The patch this binder covers is crowded with arginines. Between them sit a few acidic residues, a lysine and several broad aromatic side chains. It belongs to a nucleotidyltransferase family protein from Actinomycetes, and the binder is a nanobody, a single antibody domain that reaches its target mostly through three loops, CDR1 to CDR3.

Everything below is computed, not measured: the structures are modelled, and each verdict on binding reflects how a model scores the interface. Whether any of these designs binds in reality is unknown.

Target sequence: MENVLADLIRSSPWLMNVFGAVRDEGLADAWIGAGVLRDLVWGERYGSGFRPENVRDVDVAFFDPADLSRDNDLRATGRLAGRLSGVLWEAKNQAAVHTWYPGRFGGGPVEALTSIRDAVATWPETATAVAARLTGDDTIEVCAPLGLEDLLDGVWRRNARRVSVEQSLARLARHDPGTRWPGVKVVPPGQPGPAA

Starting binder: EVQLVESGGGLVQPGGSLRLSCAASGFTFSSYYMSWVRQAPGKGLEWVSYISESGSITNYADSVKGRFTISRDNSKNTLYLQMNSLRAEDTASYYCARESDTVPFFYVWGQGTLVTVSS

Folding the sequences together gives this model.
């Protein structure tokens, strides 16, 4: 399954340039994640193709416990934009999420994330909870703590770890994945997952 | 420093109107979709509306469609929510927010502004 994702990434010269820019920037433990990978896979397998001109932003997840400030995110985003223009970058230090993600969304205080893998496991959908990077030896590494099955099989499914049913319904309404990619199946977020 | 500051909440009677504002700073406001979300006392977050970067695309939760209007002024880095025909069930703290795929839900939000709809 990781080889399938890696082959799809390499099939896009535009996306390989994006991956190269992140590799070369030197951000701490930086990965490309979420929406652009989902748009690639679902565009190619379940829609009318992946079109780089339709990518609105590229999410970069990095892990820098030495600087938890929100300014670190802004500097990282600015450095990427300086390295490769024409991409709307959004770099986020996953080590800092607990400092600004308030517990008012239920469940009490938000605990500090301990790694990129820990962070990716909290992203809103199972198919969204995927990150990849281009290493210095030109290999593609994949981080998919909830697996690649929903991404590759075209399944939109709530990740309940930090996302409530109400939050998931809001995302479903905005993204409208079954219309954007007719082959994608939506699992309704209204019920708890099996035996928790 | 990234900030979102909501204002314009208050006490209003059913059928009344309010206009909420959200002042953004510390990021390129015009490059992001923006949302309004709300949280009624003792309840979870409810998504209310979003607006695209230019303002050309908007969408609303069914519960507010036809009564609320989202807008933005990118020259002032400000997001707005015009709320008409208010009902008791609209009572909530209202937050402006920026969505993300790489955090559990929202990347940035403000402190909120309270709207109370009561006779």
């Amino acid at each position: 399954m990781e080889n399938v994702l890696a082959d799809l990434i390499r099939s896009s010269p535009w996306l390989m340039n994006v991956f190269g820019a992140v590799r070369d920037e030197g951000l701490a433990d930086a990965w490309i994640g979420a929406g652009v990978l989902r748009d690639l896979v679902w565009g190619e397998r379940y829609g009318s193709g992946f079109r780089p001109e339709n990518v609105r932003d590229v999410d970069v997840a990095f892990f820098d416990p030495a600087d938890l400030s929100r300014d670190n995110d802004l500097r990282a985003t600015g450095r990427l934009a300086g390295r490769l223009s024409g991409v709307l970058w959004e770099a986020k230090n996953q080590a800092a999420v607990h400092t600004w993600y308030p517990g008012r969304f239920g469940g009490g205080p938000v605990e500090a994330l301990t790694s990129i893998r820990d962070a990716v496991a909290t992203w809103p959908e199972t198919a969204t909870a995927v990150a990849a990077r281009l290493t210095g030896d030109d290999t593609i590494e994949v981080c998919a703590p909830l697996g690649l099955e929903d991404l590759l099989d075209g399944v939109w499914r709530r990740n309940a770890r930090r996302v409530s049913v109400e939050q998931s319904l809001a995302r479903l309404a905005r993204h409208d994945p079954g219309t954007r990619w007719p082959g994608v199946k939506v699992v309704p977020p209204g019920q708890p997952g099996p035996a928790a | 420093e990234v900030q979102l500051v909501e204002s314009g909440g208050g006490l209003v009677q059913p059928g009344g109107s309010l206009r909420l504002s959200c002042a953004a700073s510390g990021f390129t406001f015009s490059s992001y979709y923006m949302s309004w979300v709300r949280q009624a006392p003792g309840k979870g977050l409810e998504w209310v509306s979003y607006i695209s970067e230019s303002g050309s695309i908007t969408n609303y939760a069914d519960s507010v469609k036809g009564r609320f209007t989202i807008s933005r002024d990118n020259s002032k880095n400000t997001l707005y929510l015009q709320m008409n025909s208010l009902r008791a069930e609209d009572t909530a703290s209202y937050y402006c927010a920026r969505e993300s795929d790489t955090v559990p839900f929202f990347y940035v939000w403000g402190q909120g502004t309270l709207v109370t709809v009561s006779s």

Residues are numbered straight along each chain, not by an antibody scheme.

In the starting model, CDR3 does most of the work. The binder's Asp101 forms salt bridges with the target's Arg38 and Arg171, Tyr107 lies against Arg70, Lys92 and Trp100, and Pro104 rests on Tyr101 and Arg162. CDR1 and CDR2 add contacts around the target's Arg56 and Arg174. Each variant changes one or two residues of the current lead, and replaces it only if predicted to bind better.

### S100W/P104V

Is binding better after S100W/P104V, two edits in CDR3, or not? Not: it is predicted to be worse, and the starting design stays the lead. Ser100 hydrogen-bonds to the target's Lys92, and its backbone bonds to Arg171. Pro104 packs against Tyr101 and Arg162. The model can't place either new side chain with confidence, so the replacement contacts are unreadable. Tryptophan is far bulkier than serine and may not fit, but the edits come together and the blame can't be divided.

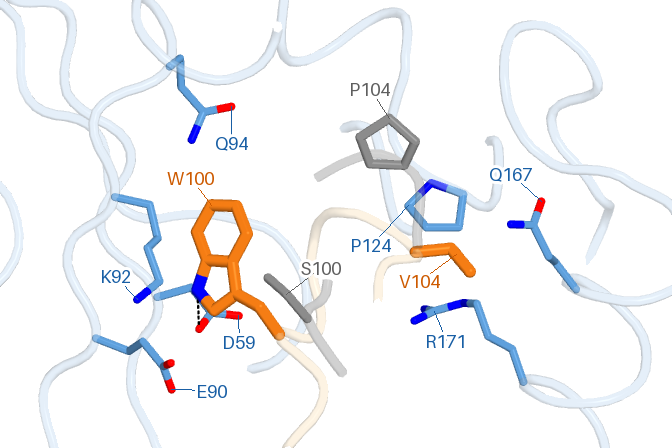
S100W/P104V in close-up, with the old side chains in gray, the new ones in orange and target residues, including Lys92, Gln94 and Arg171, in blue. Throughout, dashed lines are the polar contacts of just the one model drawn; only those that persist from model to model count as bonds in the text.

### E99Y/Y107V

How does predicted affinity change with E99Y/Y107V, also in CDR3? It falls. In the lead, Glu99 forms a salt bridge with the target's Arg174, while Tyr107 hydrogen-bonds to Arg70 and Asp73 and packs on Lys92 and Trp100. Tyrosine at 99 has no negative charge to offer an arginine, and valine at 107 has neither ring nor hydroxyl. Either loss could explain the drop, though neither new side chain has a reliable modelled position. The lead is unchanged.

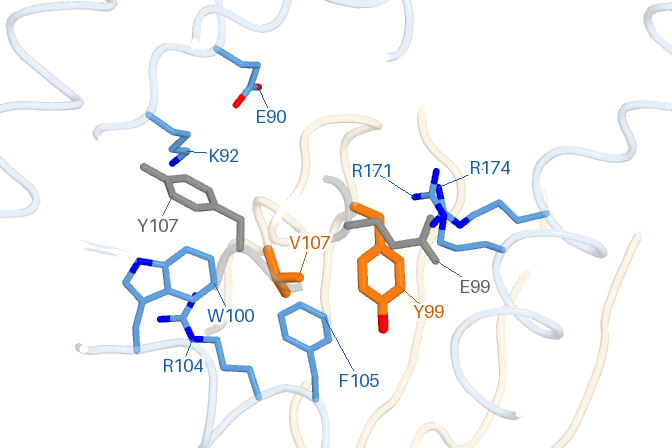
E99Y/Y107V in close-up, with target residues including Lys92, Trp100 and Arg174.

### E53L

Does E53L, in CDR2, reduce the binder's affinity for the target? No, predicted affinity seems steady, so the edit isn't carried forward. Glu53 forms a salt bridge with the target's Arg56. Leu53 gives that up and packs against Arg174 instead. One plausible reading is that the new packing roughly offsets the lost charge pair.

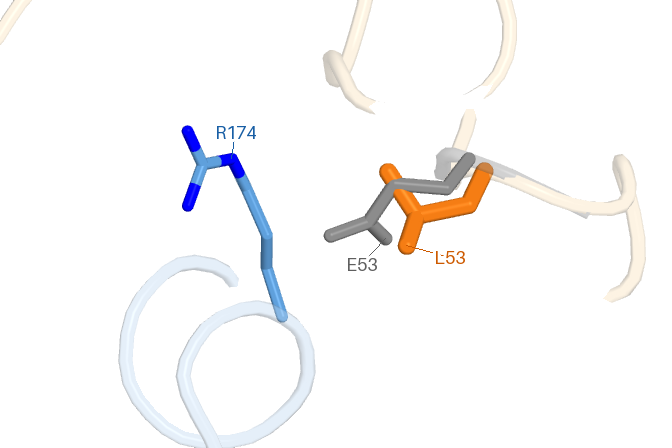
E53L in close-up, with the old binder laid onto the new pose and the target's Arg174 drawn.

### G26N/E99D

What's the binding verdict on G26N/E99D, one edit in CDR1 and one in CDR3? Favorable: stronger binding is predicted, and this becomes the current lead. Asp99 keeps the negative charge of Glu99 on a shorter side chain, and its salt bridges now reach both Arg56 and Arg174 on the target. Residue 26 has no steady target contact before or after. Nearby, Asp101 gains a hydrogen bond to His175 but loses its packing on Ala34 and Thr128. The extra charge pairing at 99 may help, but the two edits aren't tested apart.

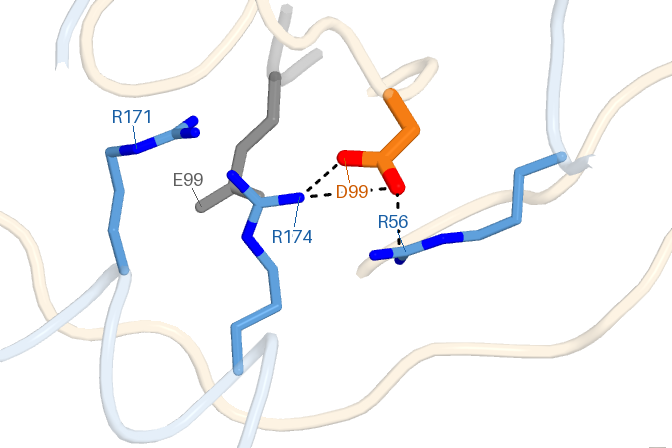
E99D in close-up, with the target's Arg56, Arg171 and Arg174.

### Y107F

Is binding better after Y107F, or not? It's predicted to be much worse, and the lead stays put. This CDR3 edit removes only a hydroxyl. Tyr107 hydrogen-bonds to the target's Asp73 and packs on Asp73, Lys92 and Trp100. Phenylalanine keeps the ring but can't make that hydrogen bond, which is the likeliest reason for the large drop. Its own position in the model is uncertain.

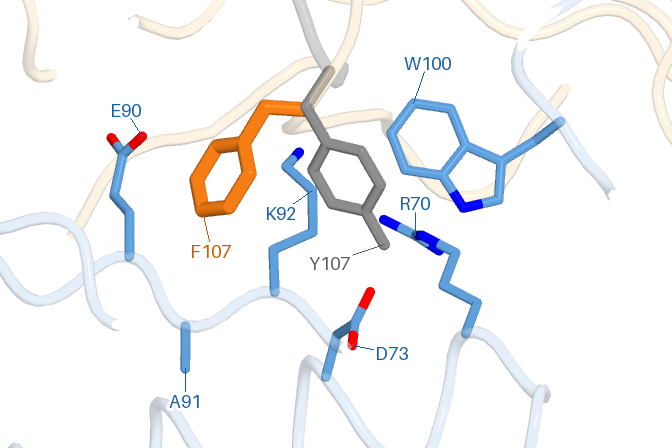
Y107F in close-up, with target residues including Asp73, Lys92 and Trp100.

### S100E

What does S100E do to predicted affinity? It lowers it, and the lead is kept. Ser100, in CDR3, hydrogen-bonds to the target's Lys92. A glutamate might be expected to welcome a lysine, yet the model finds no dependable place for it. Glutamate is larger than serine, as tryptophan is, so limited room at this position would fit both results.

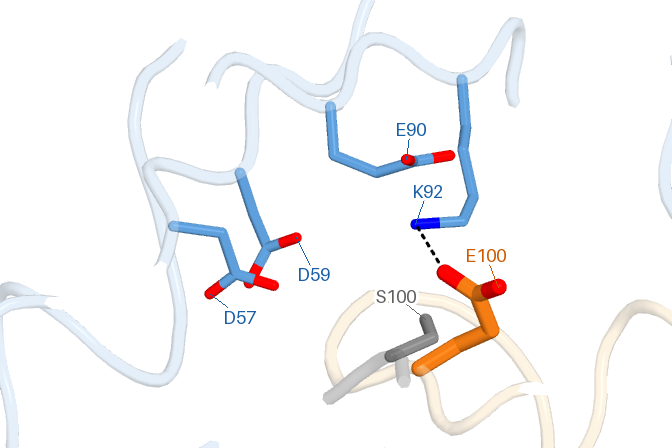
S100E in close-up, with the target's Asp57, Asp59, Glu90 and Lys92.

### Y33W

Does Y33W, in CDR1, reduce the binder's affinity for the target? No, predicted affinity seems to increase, and by a large margin. The variant becomes the current lead. Tyr33 packs on the target's Arg56, and Trp33 does the same. Tryptophan is the larger aromatic, so it may simply cover more of the arginine. Tyr107 also picks up packing on Glu90.

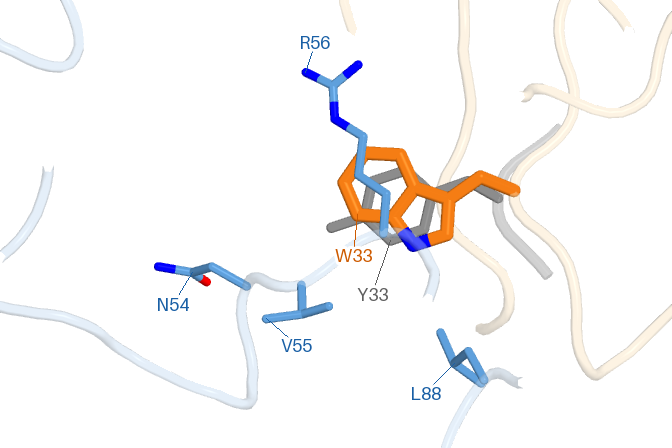
Y33W in close-up, with target residues including Arg56 and Leu88.

### S54D

What's the verdict on S54D, in CDR2? Indifferent: no real change in predicted binding, so the lead keeps its serine. Neither Ser54 nor Asp54 has a steady contact with the target. A side chain that touches nothing has little obvious way to matter, even when it gains a charge.

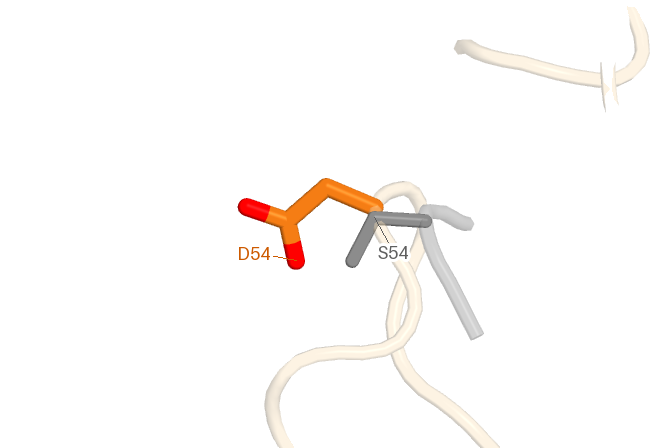
S54D in close-up, with no target residue close enough to be drawn.

### P104G

Does P104G, in CDR3, give better binding, or not? Not; the prediction is worse, and the edit is dropped. Pro104 packs on the target's Tyr101, Val163 and Gln167, while Gly104 holds no steady contact. Glycine has no side chain to fill that space. Other contacts go too, including the hydrogen bond from Thr102 to Lys92, although Asp101 gains a backbone hydrogen bond to Arg171.

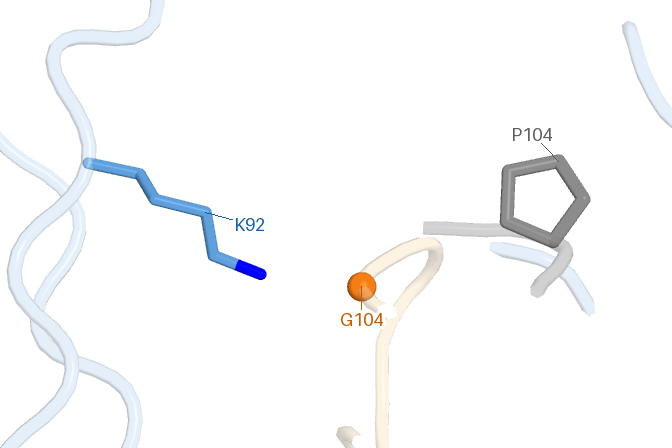
P104G in close-up, with the old binder laid onto the new pose and the target's Lys92 drawn.

### S35N

How does S35N, in CDR1, shift predicted affinity? Downward, so the lead holds. Residue 35 only grazes the target's Arg174, with either side chain. The visible losses are at its neighbors: Tyr32 no longer hydrogen-bonds to the backbone of Trp89, and Tyr50 loses both its hydrogen bond to Arg56 and its packing there. Asparagine is larger than serine and may disturb the residues around it, though the contacts don't prove this.

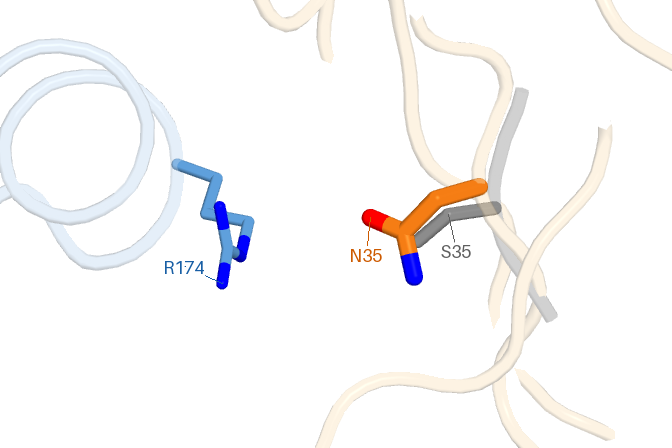
S35N in close-up, with the target's Arg174.

### Y107F, on the newer lead

With Trp33 now in place, does Y107F reduce the binder's affinity for the target? Yes, predicted affinity seems to decrease sharply, and the lead stays as it is. This time the phenylalanine is placed clearly. Phe107 still packs on the target's Arg70 and Trp100, but the hydrogen bonds to Arg70 and Asp73 are gone, as is the packing on Glu90 and Lys92. The ring alone seems a poor substitute for ring plus hydroxyl.

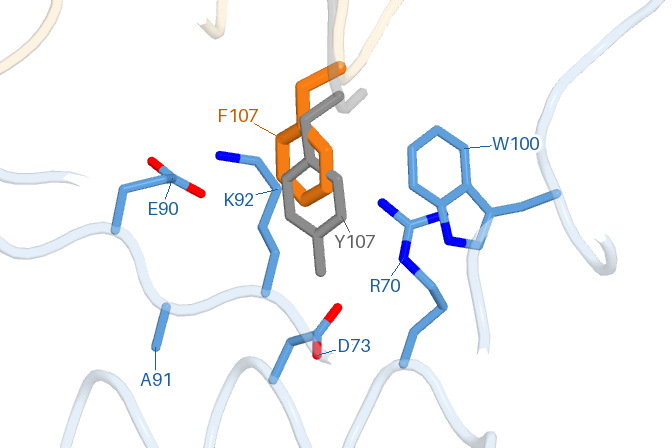
Y107F in close-up on the newer lead, with target residues including Arg70, Asp73 and Trp100.

### N26G/Y32R

What's the binding verdict on N26G/Y32R, a pair in CDR1? Favorable: binding is predicted to be stronger, and the variant becomes the current lead. Arg32 keeps the hydrogen bond Tyr32 makes to the backbone of the target's Trp89, then adds packing and a salt bridge with Glu90. Residue 26, now back to the starting glycine, brushes Leu74 either way. The new charge pair is the likelier source of the gain, but no variant isolates it.

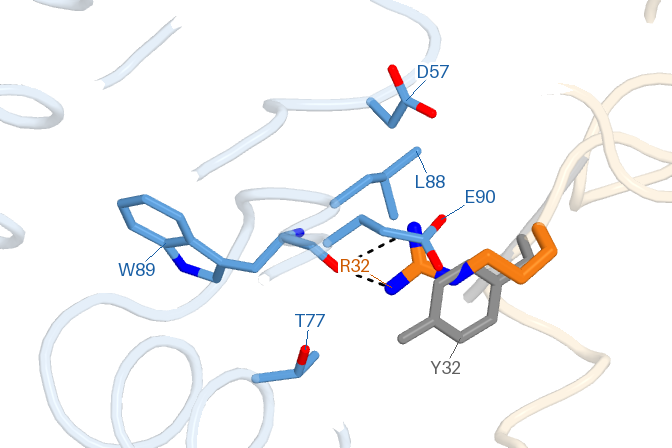
Y32R in close-up, with target residues including Trp89 and Glu90.

### P104G, on the Arg32 lead

Is binding better after P104G in this new setting, or not? It's much worse, according to the prediction, and proline stays. Pro104 packs on the target's Tyr101 and Arg162. The model is unsure where Gly104 sits, so its contacts can't be read, but the missing side chain again offers the simplest explanation.

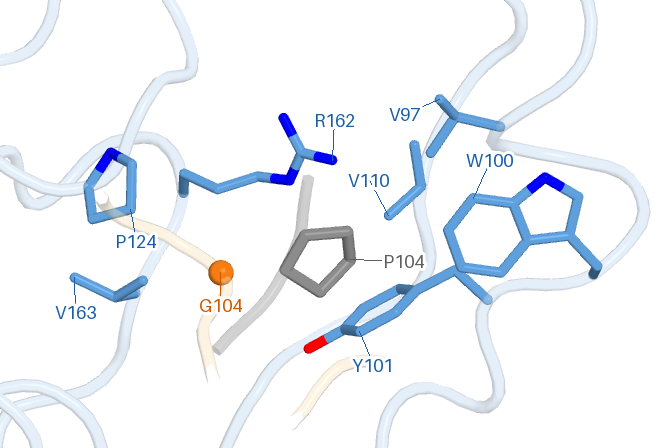
P104G in close-up, with the variant laid onto the earlier design's pose and target residues including Tyr101 and Arg162.

### V103G

What happens to predicted affinity with V103G, one position earlier in CDR3? It falls steeply, and the lead is unchanged. Val103 packs on the target's Lys92, Val97 and Trp100. Gly103 offers only a backbone hydrogen bond to Arg171, and the whole binder shifts in the model. Arg32 loses its packing on Glu90 along the way. Losing valine's greasy side chain probably costs more than the new bond returns.

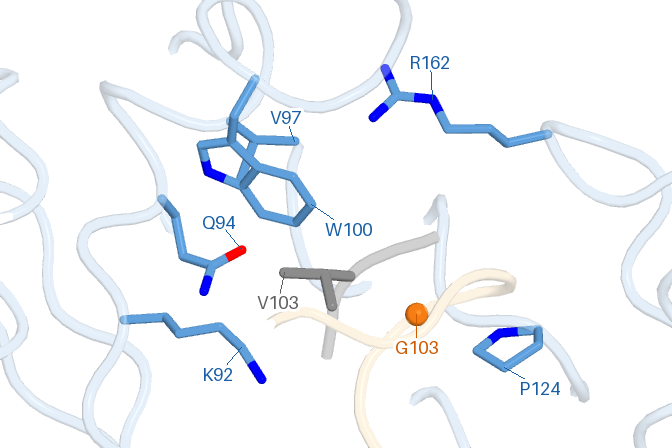
V103G in close-up, with target residues including Lys92, Val97 and Trp100.

### R98N

Does R98N, at the start of CDR3, reduce the binder's affinity for the target? No, affinity is predicted to increase, and this is the new current lead. That is surprising on contacts alone: Arg98 has a salt bridge with the target's Glu90, and Asn98 barely meets that residue. Arg32 already pairs with Glu90, so the second arginine may be redundant. That would explain a small cost, not a gain, and the contacts don't account for the improvement.

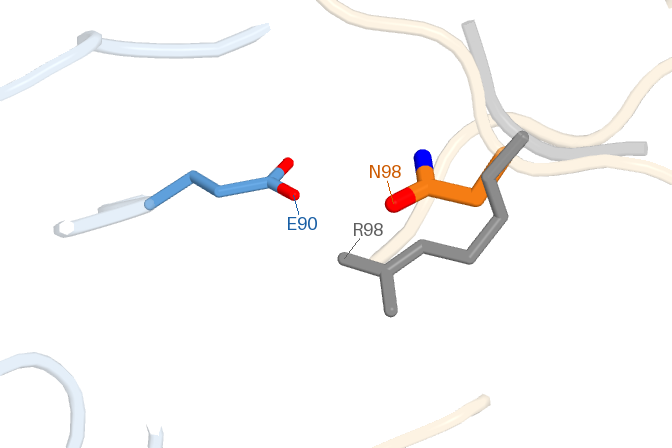
R98N in close-up, with the target's Glu90.

### P104G, on the Asn98 lead

And the verdict on P104G with Asn98 present? Unfavorable: much weaker binding is predicted, and the edit is left behind. Pro104's packing on the target's Tyr101 and Arg162 shrinks to a light touch on Tyr101 and Pro124. The binder's pose moves as well, and Tyr50 loses its hydrogen bond to Arg56. Glycine's lack of bulk fits this result as it does the earlier ones.

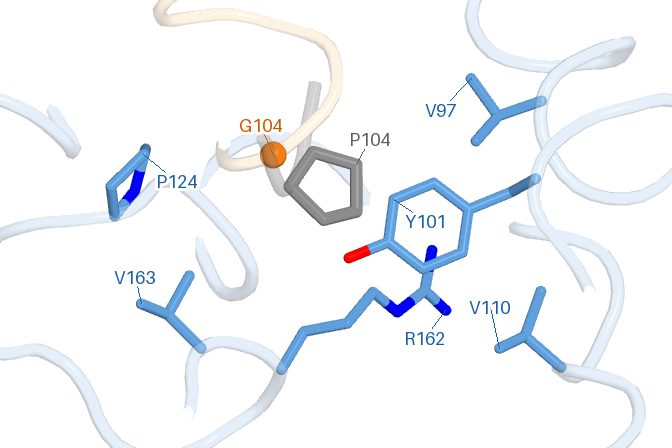
P104G in close-up on the Asn98 lead, with target residues including Tyr101, Pro124 and Arg162.

### E53L/V103G

Is binding better after E53L/V103G, which joins a CDR2 edit to one in CDR3, or not? Not. It's predicted to be far worse, and the lead remains. Residue 53 packs on the target's Leu88 as glutamate or leucine. At 103, valine's packing on Lys92 and Trp100 gives way to faint contact with Arg171. The loss at 103 is the likelier culprit, since V103G alone also scores far worse and E53L alone changes little, both on earlier leads.

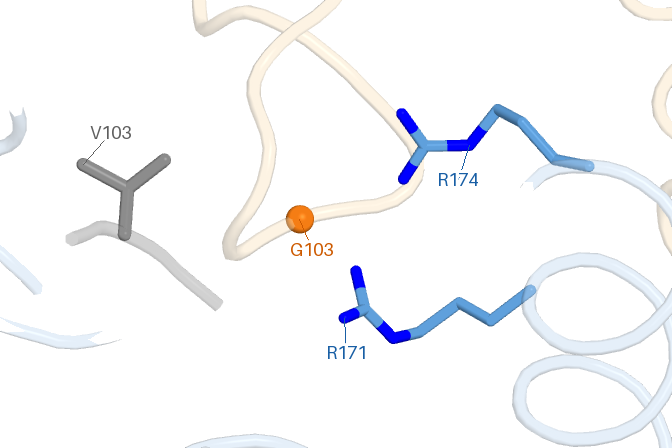
E53L/V103G in close-up, with the old binder laid onto the new pose and the target's Arg171 and Arg174 drawn.

### V103G/P104G

How does predicted affinity respond to V103G/P104G, neighboring edits in CDR3? It drops heavily, and the lead stands. Val103 packs on the target's Lys92 and Trp100, and Pro104 on Tyr101 and Arg162. The two glycines leave only glancing contacts. Tyr50 also loses its hold on Arg56. Two side chains' worth of packing disappears at once, though this pair can't show how much each contributes.

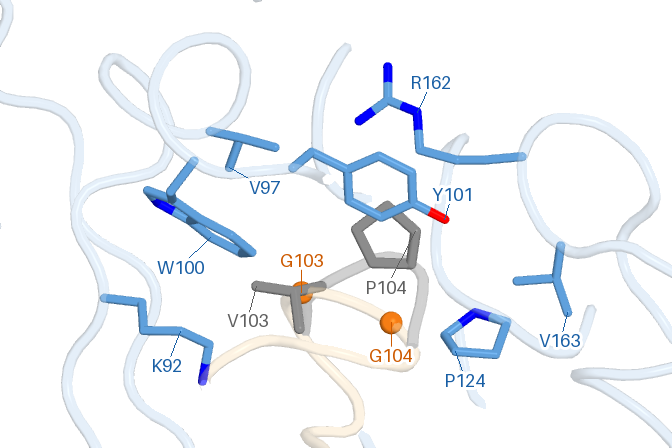
V103G/P104G in close-up, with target residues including Lys92, Trp100, Tyr101 and Arg162.

### The best design overall

The last lead is the best design of all: the starting binder with Y32R/Y33W/R98N/E99D. Its predicted binding is far stronger than the start's, and its modelled interface is confident.

Final binder: EVQLVESGGGLVQPGGSLRLSCAASGFTFSSRWMSWVRQAPGKGLEWVSYISESGSITNYADSVKGRFTISRDNSKNTLYLQMNSLRAEDTASYYCANDSDTVPFFYVWGQGTLVTVSS

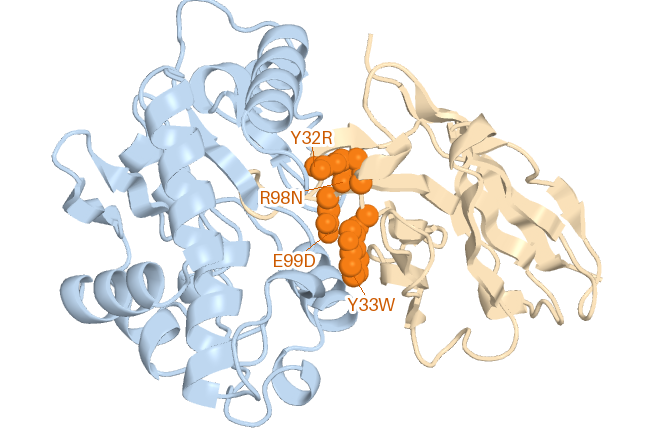
The whole final complex, with the target in pale blue, the binder in pale orange and the side chains that differ from the start as orange spheres.

### What this target wants from a binder

The predictions favor a CDR3 that keeps its shape-filling and polar contacts together. Position 107 wants a tyrosine, ring and hydroxyl both: phenylalanine is much worse on two leads. Positions 103 and 104 want valine and proline, whose bulk covers the target's Lys92, Trp100, Tyr101 and Arg162. Glycine does badly at both wherever it is tried. Position 100 appears to favor a small serine, though its tryptophan variant carries a second edit.

The arginines call for negative charge and aromatic surface. An acid at 99 suits Arg174, with aspartate apparently better than glutamate, while a broad tryptophan at 33 suits Arg56. Asp101, which pairs with Arg38 and Arg171, looks central in the models but is never varied. Where the target turns acidic, at Glu90, an arginine at 32 looks helpful. A second one at 98 is not needed, and asparagine is predicted to do better there.

Positions 53 and 54 are forgiving, so they offer little to gain from the edits tried. Position 35 is less so: asparagine there is predicted to hurt despite scarcely touching the target. Above all, avoid trimming side chains at 103 and 104, or removing the hydroxyl at 107.